The target, an HTH arsR-type domain-containing protein from Candidatus Micrarchaeota: MTQRRYYRQIVIRYISVPNQEEDENSELDYIYQCLGLGDERDDVGLIVFKALVKASMRGTGISSRDIMQLSEVSQAAVIYHLNMFQRSGLVVRDGRMYYLRGRSLSETLEEMQHDMQRRFDHLKEIAKKIEEK

The starting design, a 74-residue minibinder: SDEDEEELRFLVAVARIFFEGDEEVRERVIRELREDKEFRKRRYRMARRALRSGSLVFFFQLKFKMLRWYFSSQ

Predicted starting complex, target first:
């Protein structure tokens, strides 16, 4: 799916909205959904993701306590998503602070893409080996 | 069936690659792929979509679906 195709769908959906949101916020929602992190049952993961990205733009990490205070979400729910993000390779932890794995969201996504491409290339080698019996 | 076994073999390889450094997640996902046909079929459909598209985005979506399942199943 091309970006132009995506924006046409989004613009059509958002044309009925009386107030256009900032492009950055819509793009963060798009990235979050593309990664498969979205869950139709709640938005806590998106809140945690946005907090991490905003902290990264300030050159810092963020604690689960700070996210709770900003969002009024339970500590258990925040920690659940932070742990999932950590195991996914999106986030790293240093003490009480959580950081995007790279110095920015784009660097983080580039590193994740590189890791996934390497893994996919490995899968292709495995497939060739299976076929050569 | 031969078709079911081939689907399983492919998804086991995917799980091993996705969770190379995380034995706990890998083993739990592989067990579920073997034991729950509906779980396996849903993940296979996602993998087929990723293959047809050639897009890493769908592979990220597949990986995170498996990981989300792991955290929700504990």
């Amino acid at each position: 799916m091309t970006q132009r195709r995506y924006y046409r769908q989004i613009v059509i959906r958002y044309i009925s909205v009386p107030n256009q949101e900032e492009d950055e916020n819509s793009e963060l929602d798009y990235i979050y959904q593309c990664l498969g992190l979205g869950d139709e049952r709640d938005d806590v993961g998106l809140i945690v993701f946005k907090a991490l990205v905003k902290a990264s733009m300030r050159g810092t990490g963020i604690s689960s306590r700070d996210i709770m205070q900003l969002s009024e979400v339970s500590q258990a729910a925040v920690i659940y998503h932070l742990n999932m993000f950590q195991r996914s390779g999106l986030v790293v932890r240093d003490g009480r602070m959580y950081y995007l794995r790279g110095r920015s969201l784009s660097e983080t996504l580039e590193e994740m893409q590189h890791d996934m491409q390497r893994r996919f290339d490995h899968l292709k080698e495995i497939a060739k080996k299976i076929e050569e019996k | 069936s031969d078709e079911d076994e081939e689907e399983l073999r492919f998804l086991v390889a995917v799980a091993r690659i996705f969770f190379e450094g995380d034995e706990e997640v890998r083993e739990r996902v592989i067990r579920e792929l073997r034991e729950d046909k509906e779980f396996r079929k849903r993940r296979y459909r996602m993998a087929r979509r990723a293959l047809r598209s050639g897009s890493l985005v769908f592979f990220f979506q597949l990986k995170f679906k498996m990981l989300r399942w792991y955290f929700s199943s504990q």

The site is mostly helical. One target helix presents a nonpolar face, including Met116, Phe120 and Leu123, to binder helices 1, 3 and 4. Binder helix 4 continues past the target loop bearing Gly36, Leu37 and Asp39 to a helical patch around Tyr80, Met84 and Arg87. All structures and changes in binding described here are computed, not measured. Each mutant is compared with the parent sequence, meaning the best design up to that point.

The first mutant carries Phe71Met in helix 4, where the phenyl ring lies against target Tyr80, Asn83, Met84 and Arg87. Following this edit, predicted binding is greatly enhanced. Methionine gives up Arg87 but keeps the other partners, and binder Arg68 gains contact with target Gly38. A flexible side chain may fit this patch more comfortably than a rigid ring. The edit is carried forward.

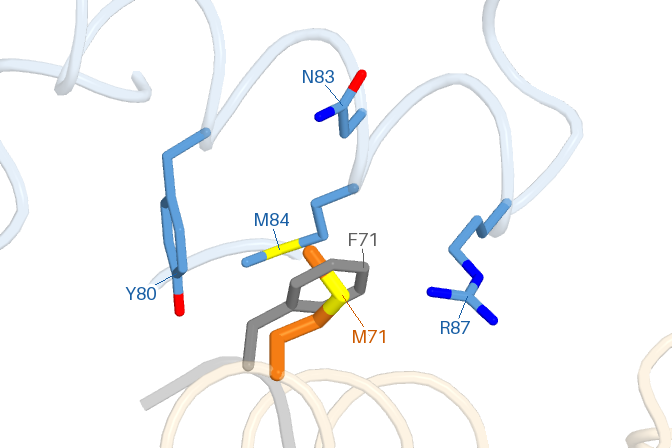
Phe71Met, with the old side chain gray, the new one orange, and target Tyr80, Asn83, Met84 and Arg87 blue. These views use one predicted model apiece and draw its polar contacts as dashes; a bond that most other predictions lack is treated as absent in the text.

Glu6Lys and Phe10Leu come together in helix 1. Both original residues touch target Ile130, and the phenylalanine also meets Ala127. This form of the binder is predicted to grip the target more tightly. Those contacts persist, while Leu10 adds target Leu123 and Lys6 reaches target Lys133. Leucine may nest better against the nonpolar helix face, though neither edit can be credited alone. Both enter the parent sequence.

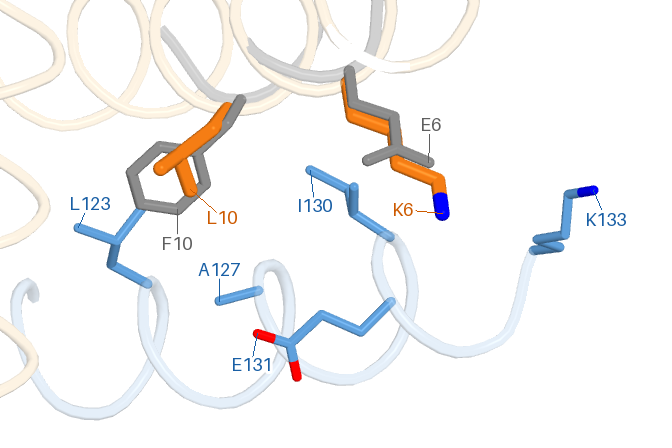
Phe10Leu and Glu6Lys beside target Leu123, Ala127, Ile130 and Lys133.

Val57Leu enlarges a helix 4 residue that rests on target Cys34. The edit is computed to be binding-neutral. Leucine meets the same cysteine, and a hydrogen bond gained between binder Gln61 and that residue's backbone brings no evident benefit. Valine stays.

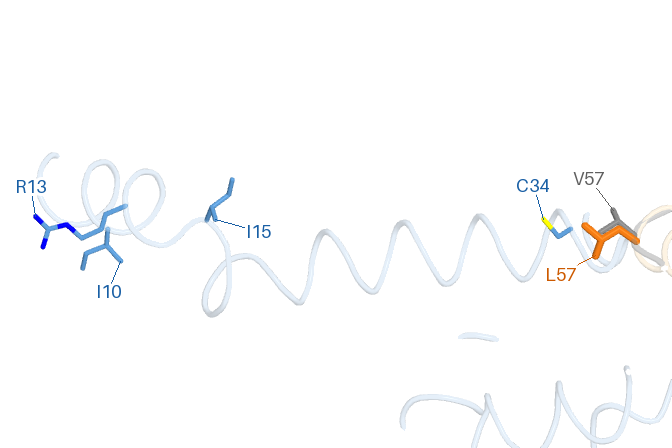
Val57Leu with target Ile10, Arg13, Ile15 and Cys34.

Val57Ile alters the same contact with target Cys34 while keeping valine's branching near the backbone. If it is engineered into the binder, the target is expected to find an essentially unchanged partner. The extra carbon reaches nothing new, which may explain the indifference, and the edit is set aside.

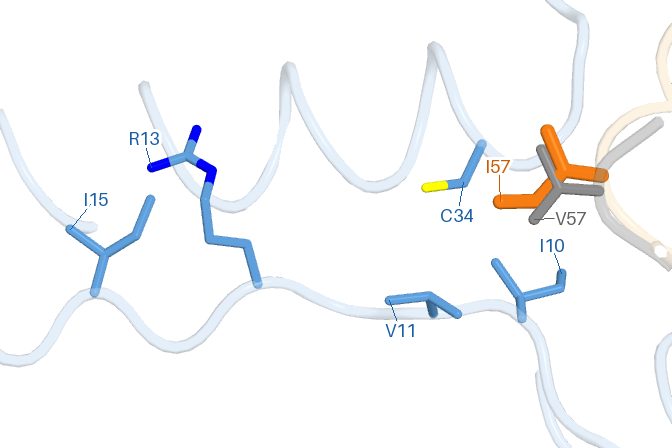
Val57Ile with target Ile10, Val11, Arg13, Ile15 and Cys34.

Lys63Tyr replaces a helix 4 lysine that leans on target Met116. Should the binder carry this edit, its predicted affinity will rise. Tyrosine spans target Met116 and Ser88, although binder Phe64 and Leu67 shed some contacts nearby. An uncharged ring probably covers the methionine better than a flexible, charged chain does. Tyr63 joins the parent sequence.

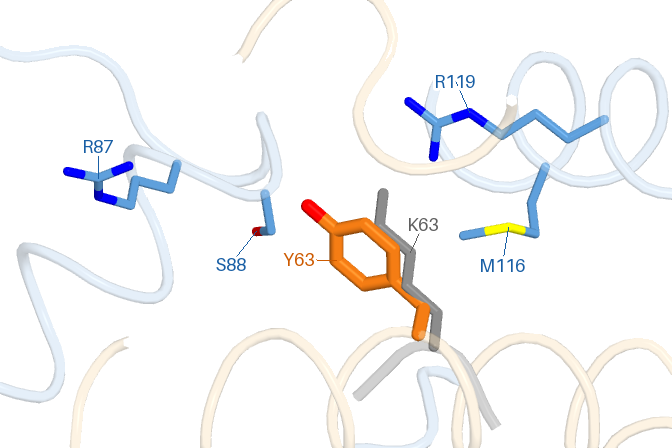
Lys63Tyr among target Arg87, Ser88, Met116 and Arg119.

Lys6Arg changes a helix 1 residue that touches target Ile130 and lies near the like charge of target Lys133. Once it is made, the modelled interaction is preserved much as in the parent sequence. Arginine keeps Ile130 and no longer sits close to Lys133, suggesting that any repulsion there costs little. Lys6 remains.

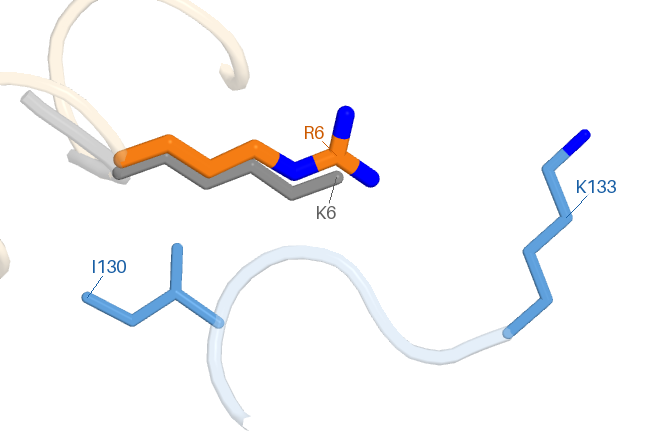
Lys6Arg near target Ile130 and Lys133.

Leu10Arg falls a turn further along helix 1, where leucine contacts target Leu123, Ala127 and Ile130. Following this edit, predicted binding is sharply reduced. Arginine finds no lasting partner, and binder Lys6 and Arg9 both lose target Ile130. A surface that accommodates phenylalanine or leucine apparently offers nothing to repay the dehydration of a charge, and the neighboring stretch of helix seems to loosen too. Leu10 is retained.

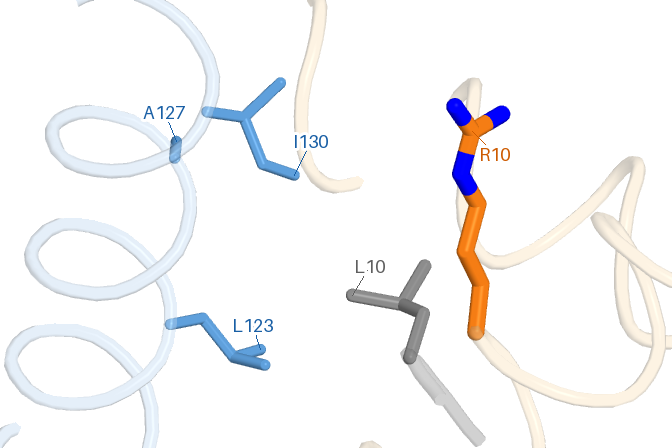
Leu10Arg facing target Leu123, Ala127 and Ile130.

Ser72Ile lies near the end of helix 4, where serine only grazes target Tyr80. The mutant is predicted to grip the target about as tightly as the parent sequence. Isoleucine makes the same glancing contact, so its added nonpolar surface probably goes unused. The edit is not adopted.

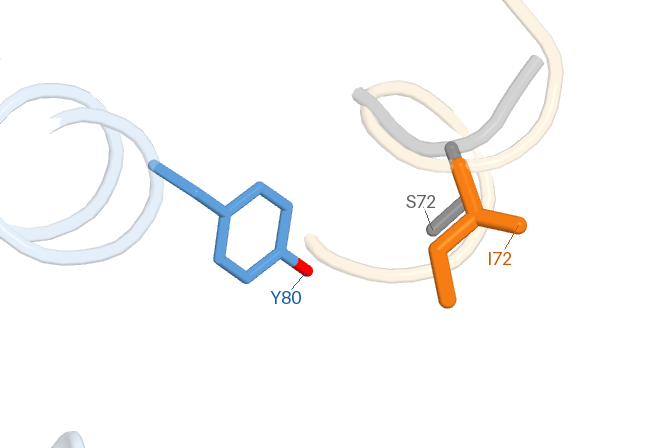
Ser72Ile with target Tyr80.

Val57Ile now appears in the Tyr63 background, where the valine touches target Ile10 as well as Cys34. The edit is binding-neutral in the prediction. Isoleucine keeps Cys34 and loses Ile10, which suggests that the latter contact contributes little. The parent sequence stands.

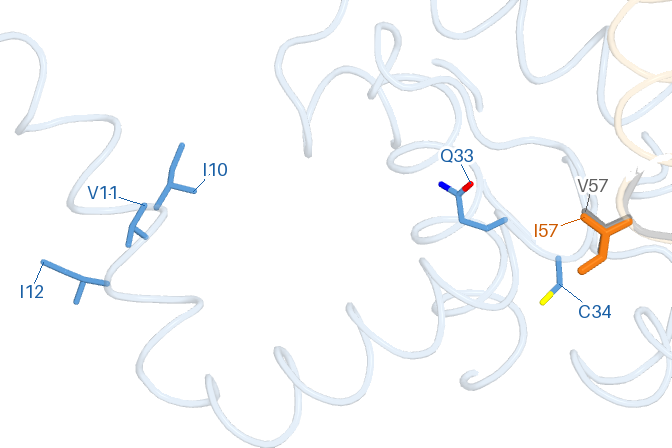
Val57Ile with target Ile10, Val11, Ile12, Gln33 and Cys34.

Tyr70Ile removes a helix 4 ring that brushes target Arg87. With this edit built in, the target is expected to find the binder much the same partner. Isoleucine is equally peripheral. Binder Met71 gains contact with Arg87 while binder Asp22 loses its salt bridge to it, shifts that may be minor or may cancel. Tyr70 stays.

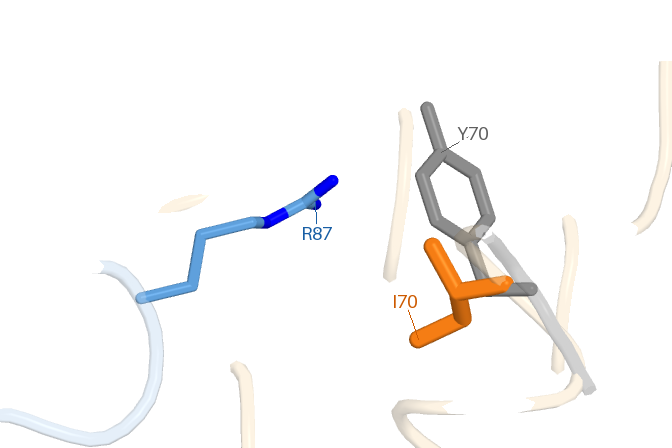
Tyr70Ile with target Arg87.

Leu51Asp is paired with Ser72Trp. The leucine, in helix 3, sits against target Phe120 and Lys124, while the serine skims target Tyr80. Should the binder carry both, its computed affinity will fall steeply. Trp72 reaches target Arg41, but Asp51 makes no stable contact and binder Ala50 loses Phe120. A carboxylate facing an aromatic surface is the likelier culprit, although the edits are not separated. Neither is kept.

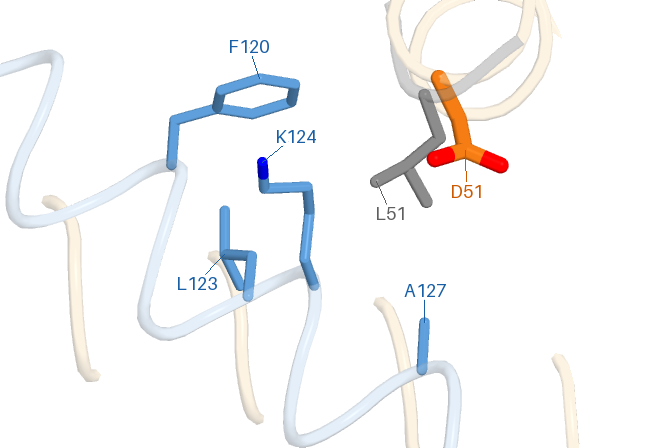
Leu51Asp opposite target Phe120, Leu123, Lys124 and Ala127.

Ala50Met lengthens the adjacent helix 3 residue, whose methyl group touches target Phe120. Once it is made, the predicted interaction is severely undermined. Methionine still meets Phe120, but binder Leu10 loses target Leu123 and binder Phe18 loses target Met116. The bulk may displace helix 1, a cost that a new salt bridge from binder Glu20 to target Arg119 does not appear to repay. Alanine is retained.

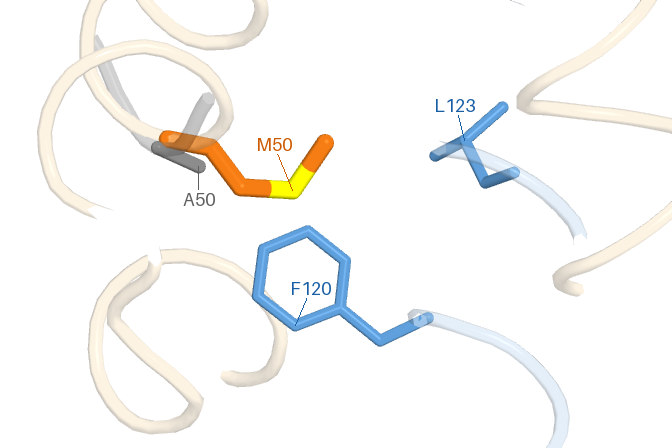
Ala50Met beside target Phe120 and Leu123.

Glu24Arg and Val57Met alter a helix 2 residue on the fringe of target Arg87 and the valine that meets target Ile10 and Cys34. Following these edits, computed binding is essentially unaltered. Arg24 has no settled partner, and Met57 keeps only Cys34. Both positions seem tolerant, and neither edit is carried forward.

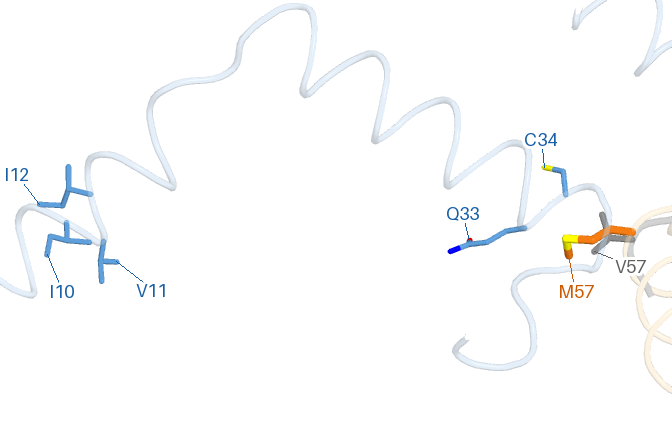
Val57Met with target Ile10, Val11, Ile12, Gln33 and Cys34.

Leu51Val shortens the side chain on target Phe120 and Lys124, while Phe64His replaces a helix 4 ring set among target Leu37, Met84 and Ser88. This form is predicted to grip the target far less tightly. Val51 scarcely reaches target Phe120 and Leu123. His64 hydrogen-bonds to the backbone of target Leu35 but loses Met84. Poorer nonpolar packing at either position could be responsible, and both edits are dropped.

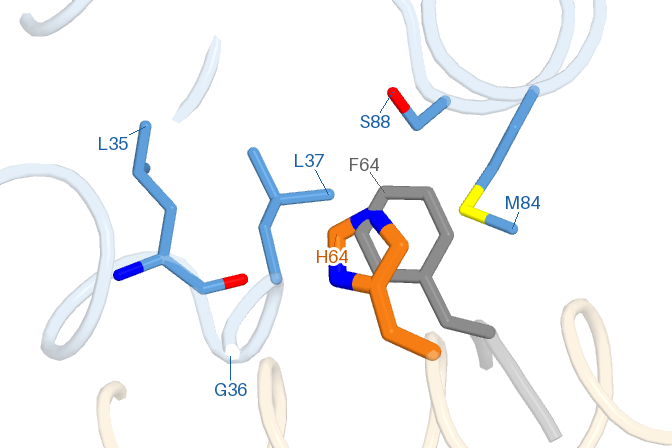
Phe64His among target Leu35, Gly36, Leu37, Met84 and Ser88.

Phe64Lys changes only the ring that touches target Leu37, Met84 and Ser88. It is a large loss for predicted binding. Lysine lies along target Leu35, Gly36 and Leu37, leaving Met84 and Ser88, and both it and binder Arg68 gain hydrogen bonds to the target backbone there. As with histidine, such bonds seem a poor substitute for a nonpolar ring spanning loop and helix. Phe64 stays.

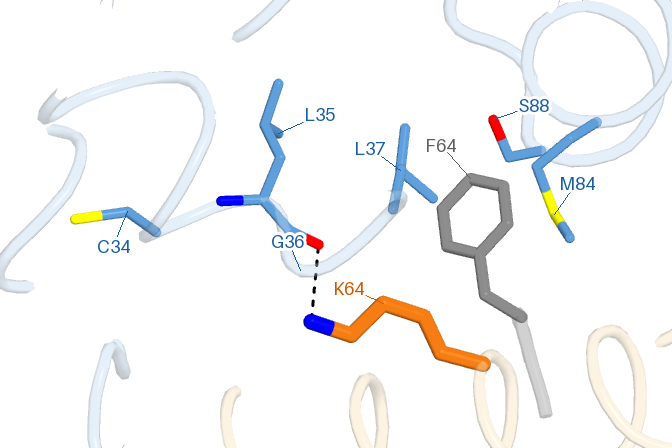
Phe64Lys with target Cys34, Leu35, Gly36, Leu37, Met84 and Ser88.

Val57Tyr accompanies Phe59His in helix 4. The valine touches target Ile10 and Cys34, and the phenylalanine contacts target Met116, Arg119, Phe120 and Leu123. If both are introduced, the target is expected to find the binder a much looser partner. Tyr57 keeps Cys34, while His59 retains only Met116 and Phe120. The smaller, polar ring at 59 is a plausible cause, though tyrosine is bulkier than anything tolerated at 57 and may contribute. The parent sequence is unchanged.

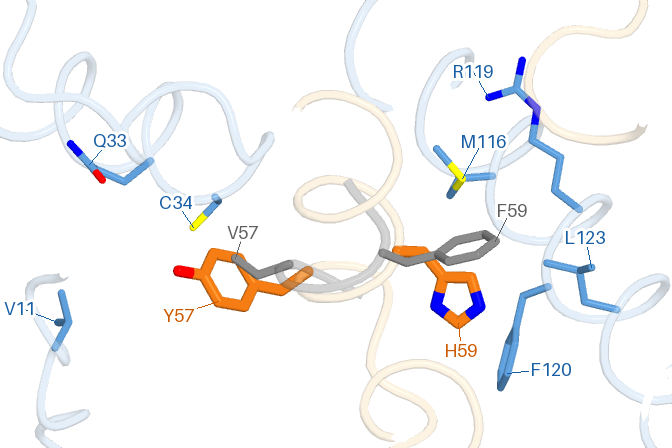
Val57Tyr and Phe59His with target Cys34, Met116, Arg119, Phe120 and Leu123.

Arg9Glu reverses a helix 1 charge beside target Ile130, and Tyr63Phe removes the hydroxyl from the ring on target Ser88 and Met116. Should the binder carry the pair, its predicted affinity will hold about steady. Both positions keep their contacts, and Glu9 adds a salt bridge to target Lys133. Unless the edits offset each other, neither the hydroxyl nor this bridge matters much. The pair is set aside.

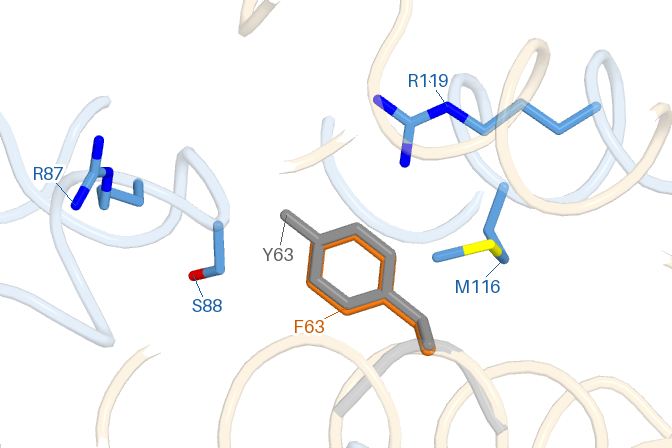
Tyr63Phe among target Arg87, Ser88, Met116 and Arg119.

Arg28Lys exchanges a helix 2 residue that has no persistent contact with the target. Once it is made, the modelled interaction is preserved. Lysine likewise stays clear of the target and carries the same charge, so there is probably little for the interface to sense. Arg28 remains.

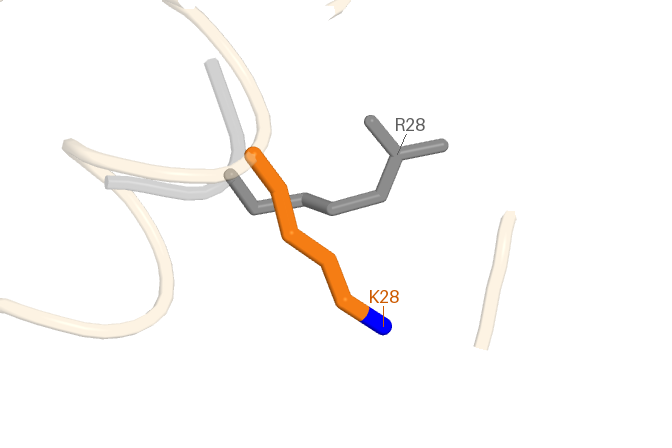
Arg28Lys, with no target residue near enough to be drawn.

The best design combines Glu6Lys, Phe10Leu, Lys63Tyr and Phe71Met. It is predicted to bind far better than the starting design, and its interface is modelled with confidence.

Its sequence: SDEDEKELRLLVAVARIFFEGDEEVRERVIRELREDKEFRKRRYRMARRALRSGSLVFFFQLYFKMLRWYMSSQ

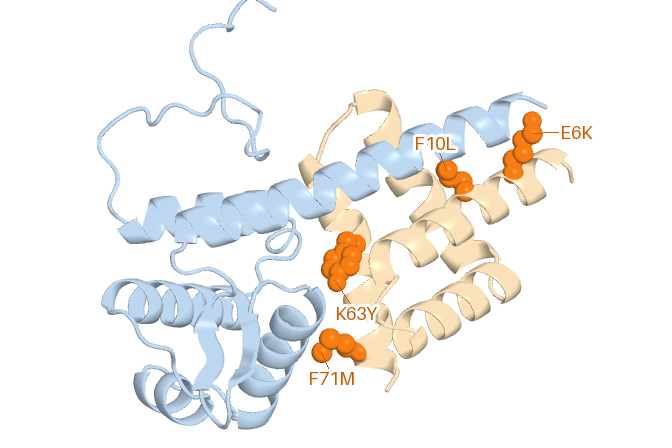
The whole complex, with the target pale blue, the binder pale orange, and side chains that differ from the start as orange spheres.

The predictions favor a binder that covers the target helix from Met112 to Ile130 with nonpolar side chains of well-matched size. In the binder this means leucine at 10 and 51, a small alanine at 50 and phenylalanine at 59, supported by the unvaried Val14, Ile17, Phe18, Leu56 and Phe60. Toward target Leu37 and the helix from Tyr80 to Ser88, they favor an aromatic ring at binder position 63, phenylalanine at 64, and methionine over phenylalanine at 71. Salt bridges from binder Asp22, Arg48 and Arg68 to target Arg87, Glu131 and Asp39, respectively, flank this packing, and binder positions 6, 9, 24, 28, 57 and 70 appear to allow some latitude, as does 72 for isoleucine.

The predictions disfavor positive charge at binder positions 10 and 64 and extra bulk at 50. On the weaker evidence of paired edits, they also disfavor a shorter or acidic residue at 51 and histidine at 59 or 64. Against this target, added hydrogen bonds and salt bridges are not predicted to make up for lost nonpolar fit.